# A minibinder against the lactose-specific EIIA component

A methionine lay at the centre of the site, on a helical surface where nonpolar side chains were bordered by charged ones. The target was the lactose-specific EIIA component of a Coriobacteriaceae phosphotransferase system (PTS), and the binder was an 82-residue miniprotein.

Target sequence: MDKEAVQMMSFQLVAHVGEATAHFTEAIKFAREGDFEAVDREIKAGDAEIIEAHNSQTDLLRCEVTGEEIEFSLLLVHAQDHLMTTIVFERVAKELIEVYRELREVRDAK

Starting binder: DEEFERDEAIFIQALILEYILYRSWARRARRRGDREEVEAAKEFAIYQILKYAYMFKLLYGDLAERVIRVAERLVRRIREDR

The two are predicted to dock like this:
């Protein structure tokens, strides 16, 4: 893969990760508002974007099988870092959502 | 569990990708006779592999054994690569 192809793949990866981050952020907002059906929709949408980000890199695996060389790009390394940190962010978002869910249950029991 | 399996697959793919990028980079550097660039490629790849493996260890603790084993194998292959 030449440098331009690697950079285009990297841009696609960043876009999917950005969409996932936005969905997880909206899920936290809906949890604070008590709209847990919207929370579920946003989490599923973010998960789909993570899967698309993961799948966008399959051509790199094929380069190993075919022996095709891959041009180095700091943008690709940076994009991978974003994917990994977004998985950490998703974990934190889910924990915070459960905190909001429990707080609402306590309020409603009064 | 489905989230663990998803994340494990993503992290293992990232480790393999770093190894593939190392091999491609080192092959070019060897053709140029640039020994310092080969060593830089090794150091960079090892750093990336260990970083991702330890991130996964932080997320999953003792369940990270497979990811850690893959990372250790790849680091060893890079270090022993001629």
């Amino acid at each position: 893969m030449d440098k331009e192809a690697v950079q285009m793949m990297s841009f696609q990866l960043v876009a999917h990760v950005g969409e996932a981050t936005a969905h997880f952020t909206e899920a936290i907002k809906f949890a604070r508002e008590g709209d847990f059906e919207a929370v579920d929709r946003e989490i599923k949408a973010g998960d789909a974007e993570i899967i698309e980000a993961h799948n966008s890199q399959t051509d790199l695996l094929r380069c190993e099988v075919t022996g095709e060389e891959i041009e180095f790009s700091l943008l690709l390394v940076h994009a991978q870092d974003h994917l990994m940190t977004t998985i950490v962010f998703e974990r934190v978002a889910k924990e915070l959502i459960e905190v909001y869910r429990e707080l609402r249950e306590v309020r409603d029991a009064k | 569990d489905e989230e663990f399996e998803r994340d494990e697959a993503i992290f293992i793919q990232a480790l393999i990708l770093e190894y593939i990028l190392y091999r491609s980079w080192a092959r070019r550097a060897r053709r140029r006779g640039d020994r310092e660039e080969v060593e830089a490629a090794k150091e960079f790849a090892i750093y990336q592999i260990l970083k991702y493996a330890y991130m996964f260890k932080l997320l999953y603790g003792d369940l990270a054994e497979r990811v850690i084993r893959v990372a250790e194998r790849l680091v060893r292959r890079i270090r022993e690569d001629r």

The binder's first helix ran from target Lys94, past Met84, to the loop carrying Glu69 and Phe72. Its second helix covered the target from Val77 to Arg91. Every structure and effect on binding described here was predicted by computation, not measured.

Each candidate carried one substitution in the parent sequence, meaning the best design up to that point. Substitutions were carried forward only where stated.

## 1. Glu18→Gln

Glu18, in the binder's first helix, had no consistent contact with the target. Predicted affinity increased with glutamine, and this candidate became the parent sequence. Gln18 found no lasting partner either, so direct contacts did not explain the gain. Removing a negative charge may have suited a largely acidic site.

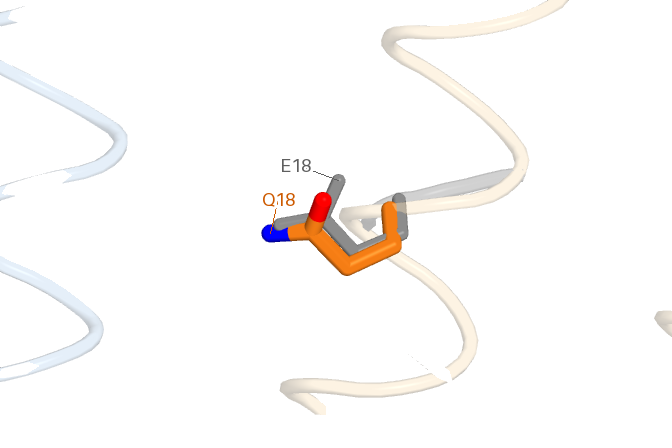
Glu18→Gln, with the old side chain gray and the new one orange; target residues, blue in other close-ups, are too distant to appear. Only one of the repeated predictions is pictured each time, with dashes for its possible hydrogen bonds; the text follows the consensus of the predictions, so the two can differ.

## 2. Leu21→Met

Binder Leu21, farther along that helix, rested against target Ile70 and Leu76. Methionine was predicted to be neutral. It kept Leu76 and exchanged Ile70 for Phe72 and Val77, apparently trading one set of nonpolar contacts for an equivalent one.

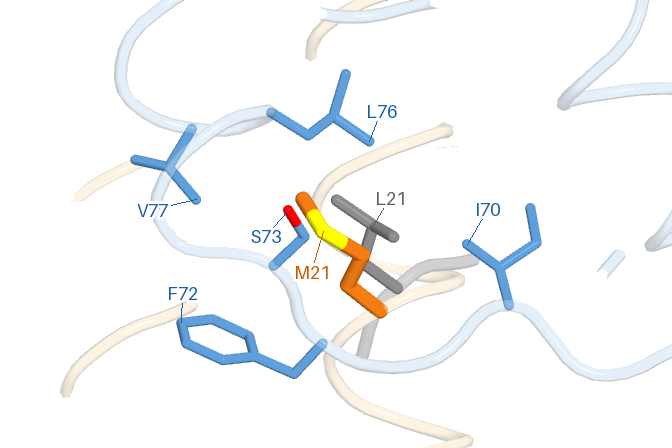
Leu21→Met with target Ile70, Phe72, Leu76 and Val77.

## 3. Arg27→Lys

Late in the first helix, binder Arg27 formed a salt bridge with target Glu69. Lysine left predicted affinity essentially unchanged. It preserved the bridge and lay against the glutamate, suggesting that either cation could serve.

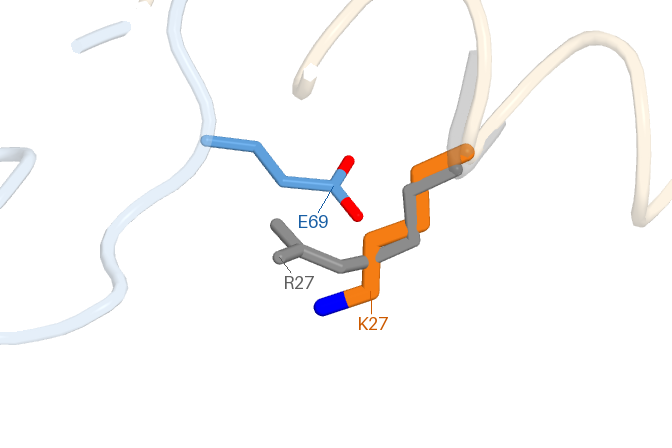
Arg27→Lys beside target Glu69.

## 4. Asp7→Trp

Asp7, early in the binder's first helix, only grazed target Ile87. The much larger tryptophan was predicted to be neutral. It reached target Asp47, Ile50, Ile87 and Glu90, but binder Arg6 lost its contacts with Ile50 and Glu90. The ring's gains may have been offset by its neighbour's losses.

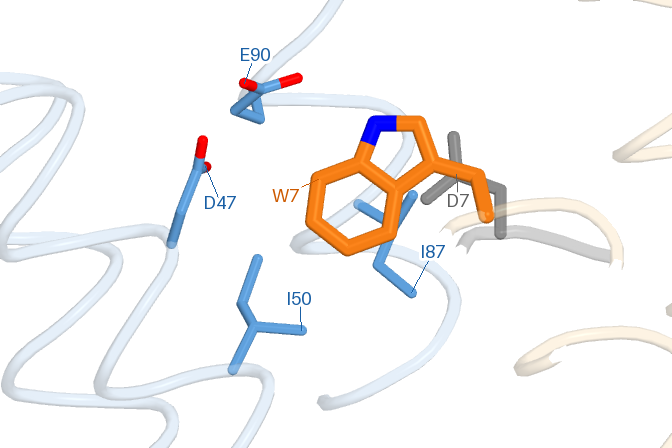
Asp7→Trp with target Asp47, Ile50, Ile87 and Glu90.

## 5. Arg23→Ile

From the first helix, binder Arg23 paired with target Glu64. Predicted affinity held level with isoleucine, although the new side chain made no persistent target contact. The salt bridge probably contributed little overall, as is common where water competes for both charges.

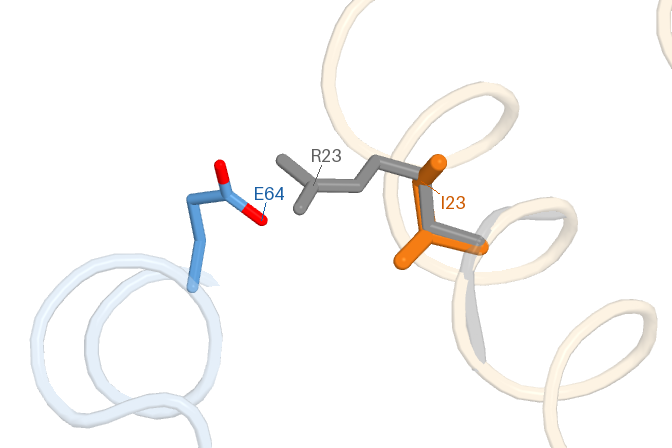
Arg23→Ile and target Glu64.

## 6. Phe11→Arg

The ring of binder Phe11, in the first helix, covered target Met84 and Ile87. Arginine made no appreciable difference to predicted affinity. It stayed against Met84 and hydrogen-bonded to that residue's backbone, while binder Gln18 gained a hydrogen bond to target Gln80. These polar interactions may have compensated for the lost ring.

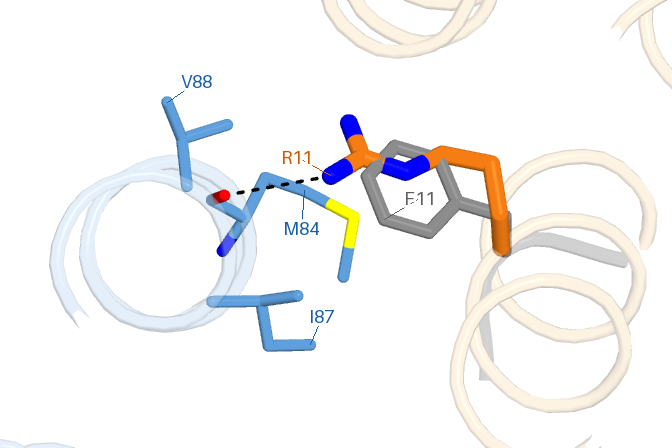
Phe11→Arg with target Met84, Ile87 and Val88.

## 7. Glu3→Asp

Near the binder's amino terminus, Glu3 formed a salt bridge with target Lys94. Shortening it to aspartate was predicted to be beneficial, and the substitution joined Gln18 in the parent sequence.

Asp3 kept that bridge and also lay against target Arg91, pairing with its charge. Binder Asp7 gained a bridge to Arg91 too. The shorter acid seemed to organize a charge network that outweighed some lost contacts and the new proximity of binder Arg6 to the same arginine.

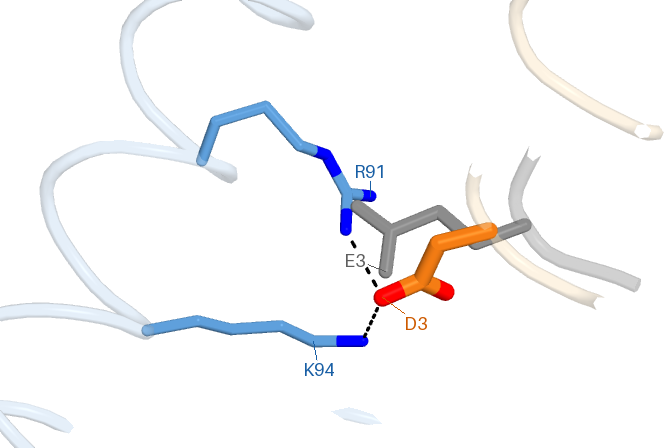
Glu3→Asp with target Arg91 and Lys94.

## 8. Met55→Arg

In the second helix, binder Met55 nestled against target Met84 and Thr85. With arginine, predicted affinity decreased sharply. The new residue bridged to target Asp81 and touched Val88 but left both original partners, and binder Asp7 lost its bridge to target Arg91. An ion pair was apparently a poor replacement for close packing at the centre of the site.

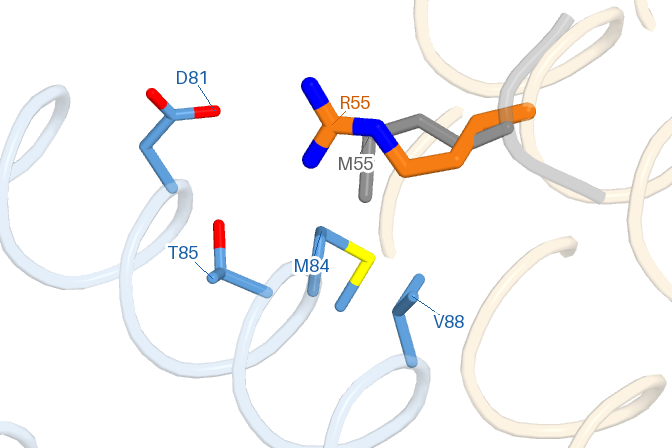
Met55→Arg with target Asp81, Met84, Thr85 and Val88.

## 9. Gln48→Leu

Binder Gln48, also in the second helix, donated a hydrogen bond to target Asp81. Leucine was predicted to be deleterious. It made nonpolar contact with target Val77 instead, which probably could not repay the cost of depriving the carboxylate of a polar partner.

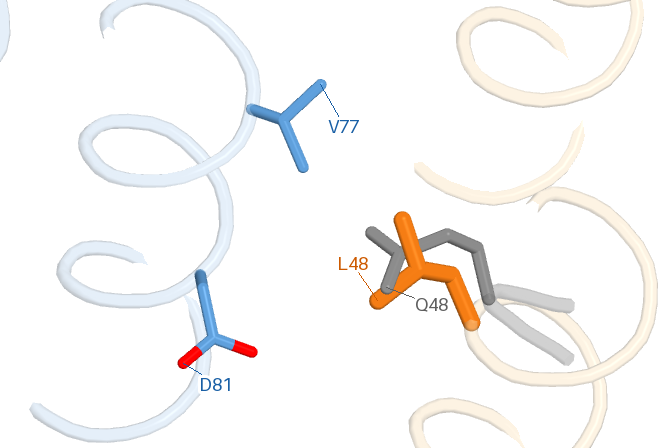
Gln48→Leu with target Val77 and Asp81.

## 10. Arg6→Thr

Arg6 of the binder's first helix bridged target Asp47 and Glu90 while lying near the positive Arg91. Threonine left predicted affinity about where it was, though it merely brushed target Ile51. Relief of repulsion may have balanced the loss of attraction.

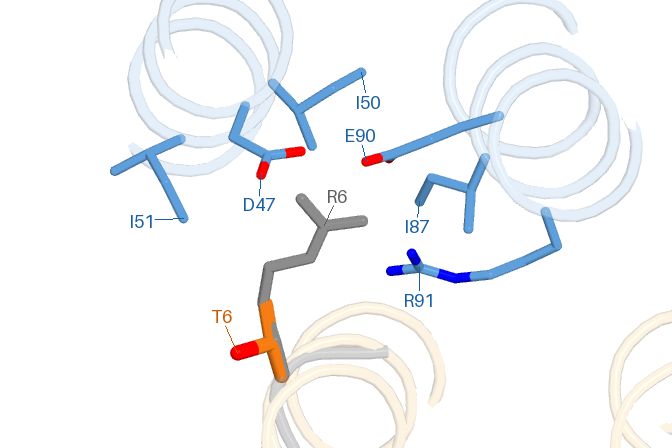
Arg6→Thr with target residues including Asp47, Ile51, Glu90 and Arg91.

## 11. Asp3→Leu

Leucine next replaced binder Asp3, the partner of target Arg91 and Lys94. Predicted affinity decreased. Leu3 touched Lys94 but could form no salt bridge, and the link between binder Asp7 and target Arg91 also disappeared. Together with the glutamate result, this suggested that both charge and short reach mattered here.

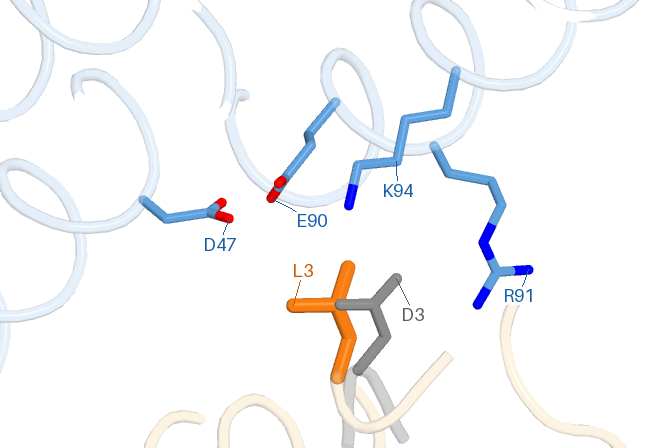
Asp3→Leu with target Asp47, Glu90, Arg91 and Lys94.

## 12. Arg6→Val

Binder Arg6, still paired with target Asp47 and Glu90 and close to Arg91, was changed to valine. The substitution was predicted to be neutral. Like threonine, valine made only glancing contact with target Ile51, supporting the inference that the arginine's attractions and repulsion roughly cancelled.

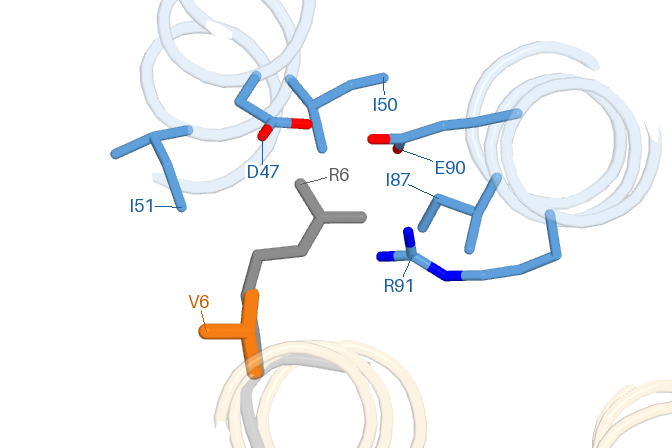
Arg6→Val with target residues including Asp47, Ile51, Glu90 and Arg91.

## 13. Ser24→Met

Binder Ser24, in the first helix, hydrogen-bonded to the backbone of Ile70 in the target loop. Methionine was predicted to be strongly deleterious. It lay against target Glu69 without making that bond, while binder Ile20 and Leu21 lost contact with target Leu61 and Ile70, respectively. A small polar residue probably allowed a closer approach than the long side chain did.

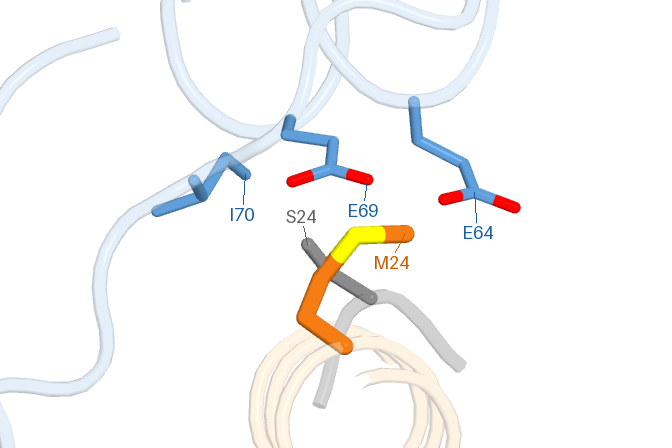
Ser24→Met with target Glu64, Glu69 and Ile70.

## 14. Arg31→Met

At the far end of the first helix, binder Arg31 formed an ion pair with target Glu69. Methionine brought a large decrease in predicted affinity. It had no stable target contact, and binder Gln18, Ile20 and Leu21 parted from target Gln80, Leu61 and Ile70, respectively. The ion pair may therefore have helped position much of the helix.

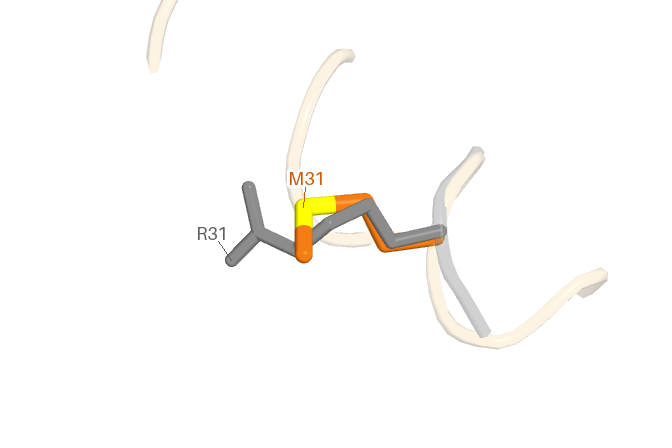
Arg31→Met, with the old binder superimposed on the new pose and no target residue near enough to draw.

## 15. Trp25→Arg

Trp25, in the binder's first helix, leaned against target Phe72. Predicted affinity increased with arginine, which entered the parent sequence alongside Asp3 and Gln18.

Arg25 maintained the Phe72 contact, while binder Arg28 exchanged a hydrogen bond to the backbone of target Ile70 for a salt bridge with Glu71. Arginine can associate favorably with aromatic rings, and its charge may also have suited this acidic loop.

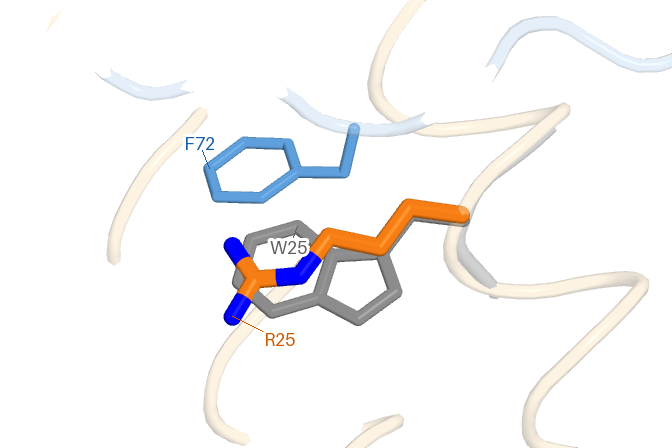
Trp25→Arg beside target Phe72.

## 16. Arg27→Tyr

In the new parent sequence, binder Arg27 only skimmed target Gly67 and Glu69. Tyrosine was predicted to be deleterious, even though its ring settled against Glu69. Since lysine had been tolerated, positive charge near the loop seemed more useful than added contact.

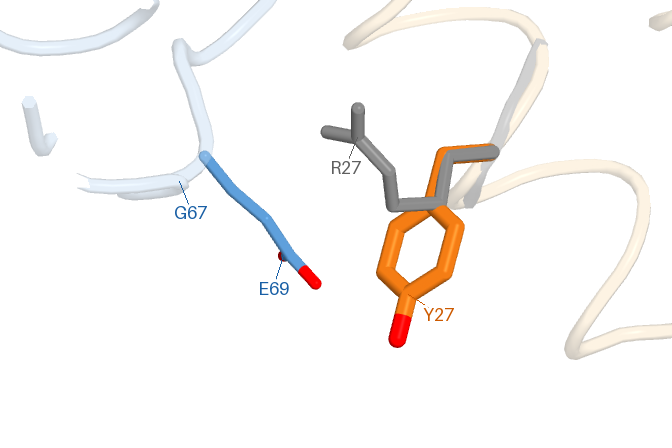
Arg27→Tyr with target Gly67 and Glu69.

## 17. Ile16→Val

Midway along the first helix, binder Ile16 made marginal contact with target Leu61. Trimming it to valine had little effect on predicted affinity. Val16 had no regular target partner, consistent with a peripheral position.

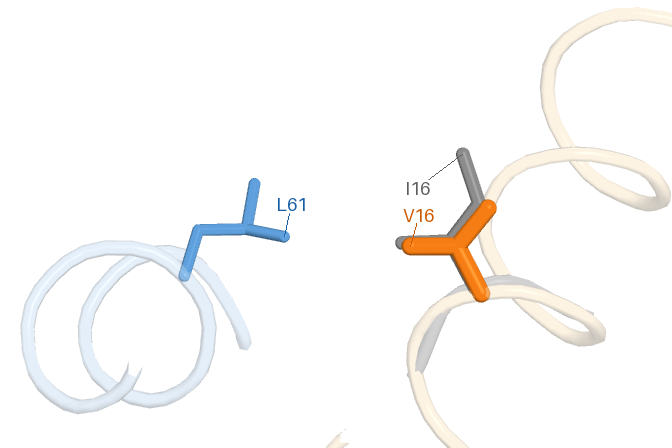
Ile16→Val and target Leu61.

## 18. Arg25→Met

Binder Arg25, lying against target Phe72, was replaced by methionine. Predicted affinity decreased steeply. Met25 still touched the ring, but binder Phe44 lost its own contact with Phe72, and binder Arg6 left target Ile51. Tryptophan and arginine both offer a broad, flat group, and its absence may have loosened the packing around Phe72.

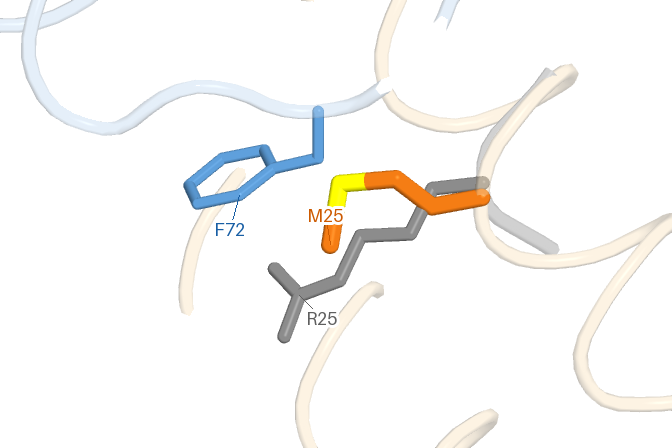
Arg25→Met beside target Phe72.

## The resulting design

Candidate 15 was the best overall. It combined Glu3→Asp, Glu18→Gln and Trp25→Arg, with a confidently modelled interface and much higher predicted affinity than the starting binder.

Final binder: DEDFERDEAIFIQALILQYILYRSRARRARRRGDREEVEAAKEFAIYQILKYAYMFKLLYGDLAERVIRVAERLVRRIREDR

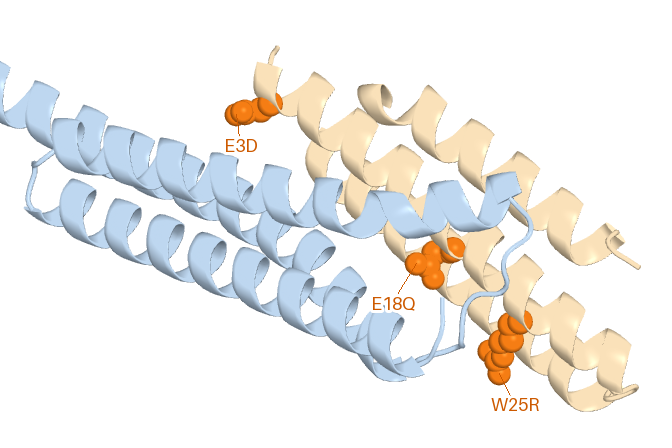
The whole final complex, with the target pale blue, the binder pale orange and the substituted side chains as orange spheres.

## What the target wants from a binder

The predictions favored a nonpolar centre with complementary charges at both ends. Binder Ile10, Phe11, Ala14, Leu17, Leu21, Tyr52 and Met55 lined the central surface, though most were never varied. Methionine was much preferred to arginine at binder position 55, against target Met84, and glutamine to leucine at position 48, where target Asp81 accepted a hydrogen bond.

At one end, the models favored a short acid at binder position 3, facing target Arg91 and Lys94. At the other, the target's acidic loop was best matched by a small hydrogen-bonding residue at binder position 24, arginine at 25 and 31, and a cation at 27. An amide was preferred to an acid at binder position 18.

Binder positions 6, 7, 11, 16, 21 and 23 tolerated the replacements tried, without predicted gain. The substitutions to avoid were those that put a positive charge at 55, added bulk at 24, or placed hydrophobic side chains where the charged and polar groups at 3, 25, 27, 31 and 48 had been.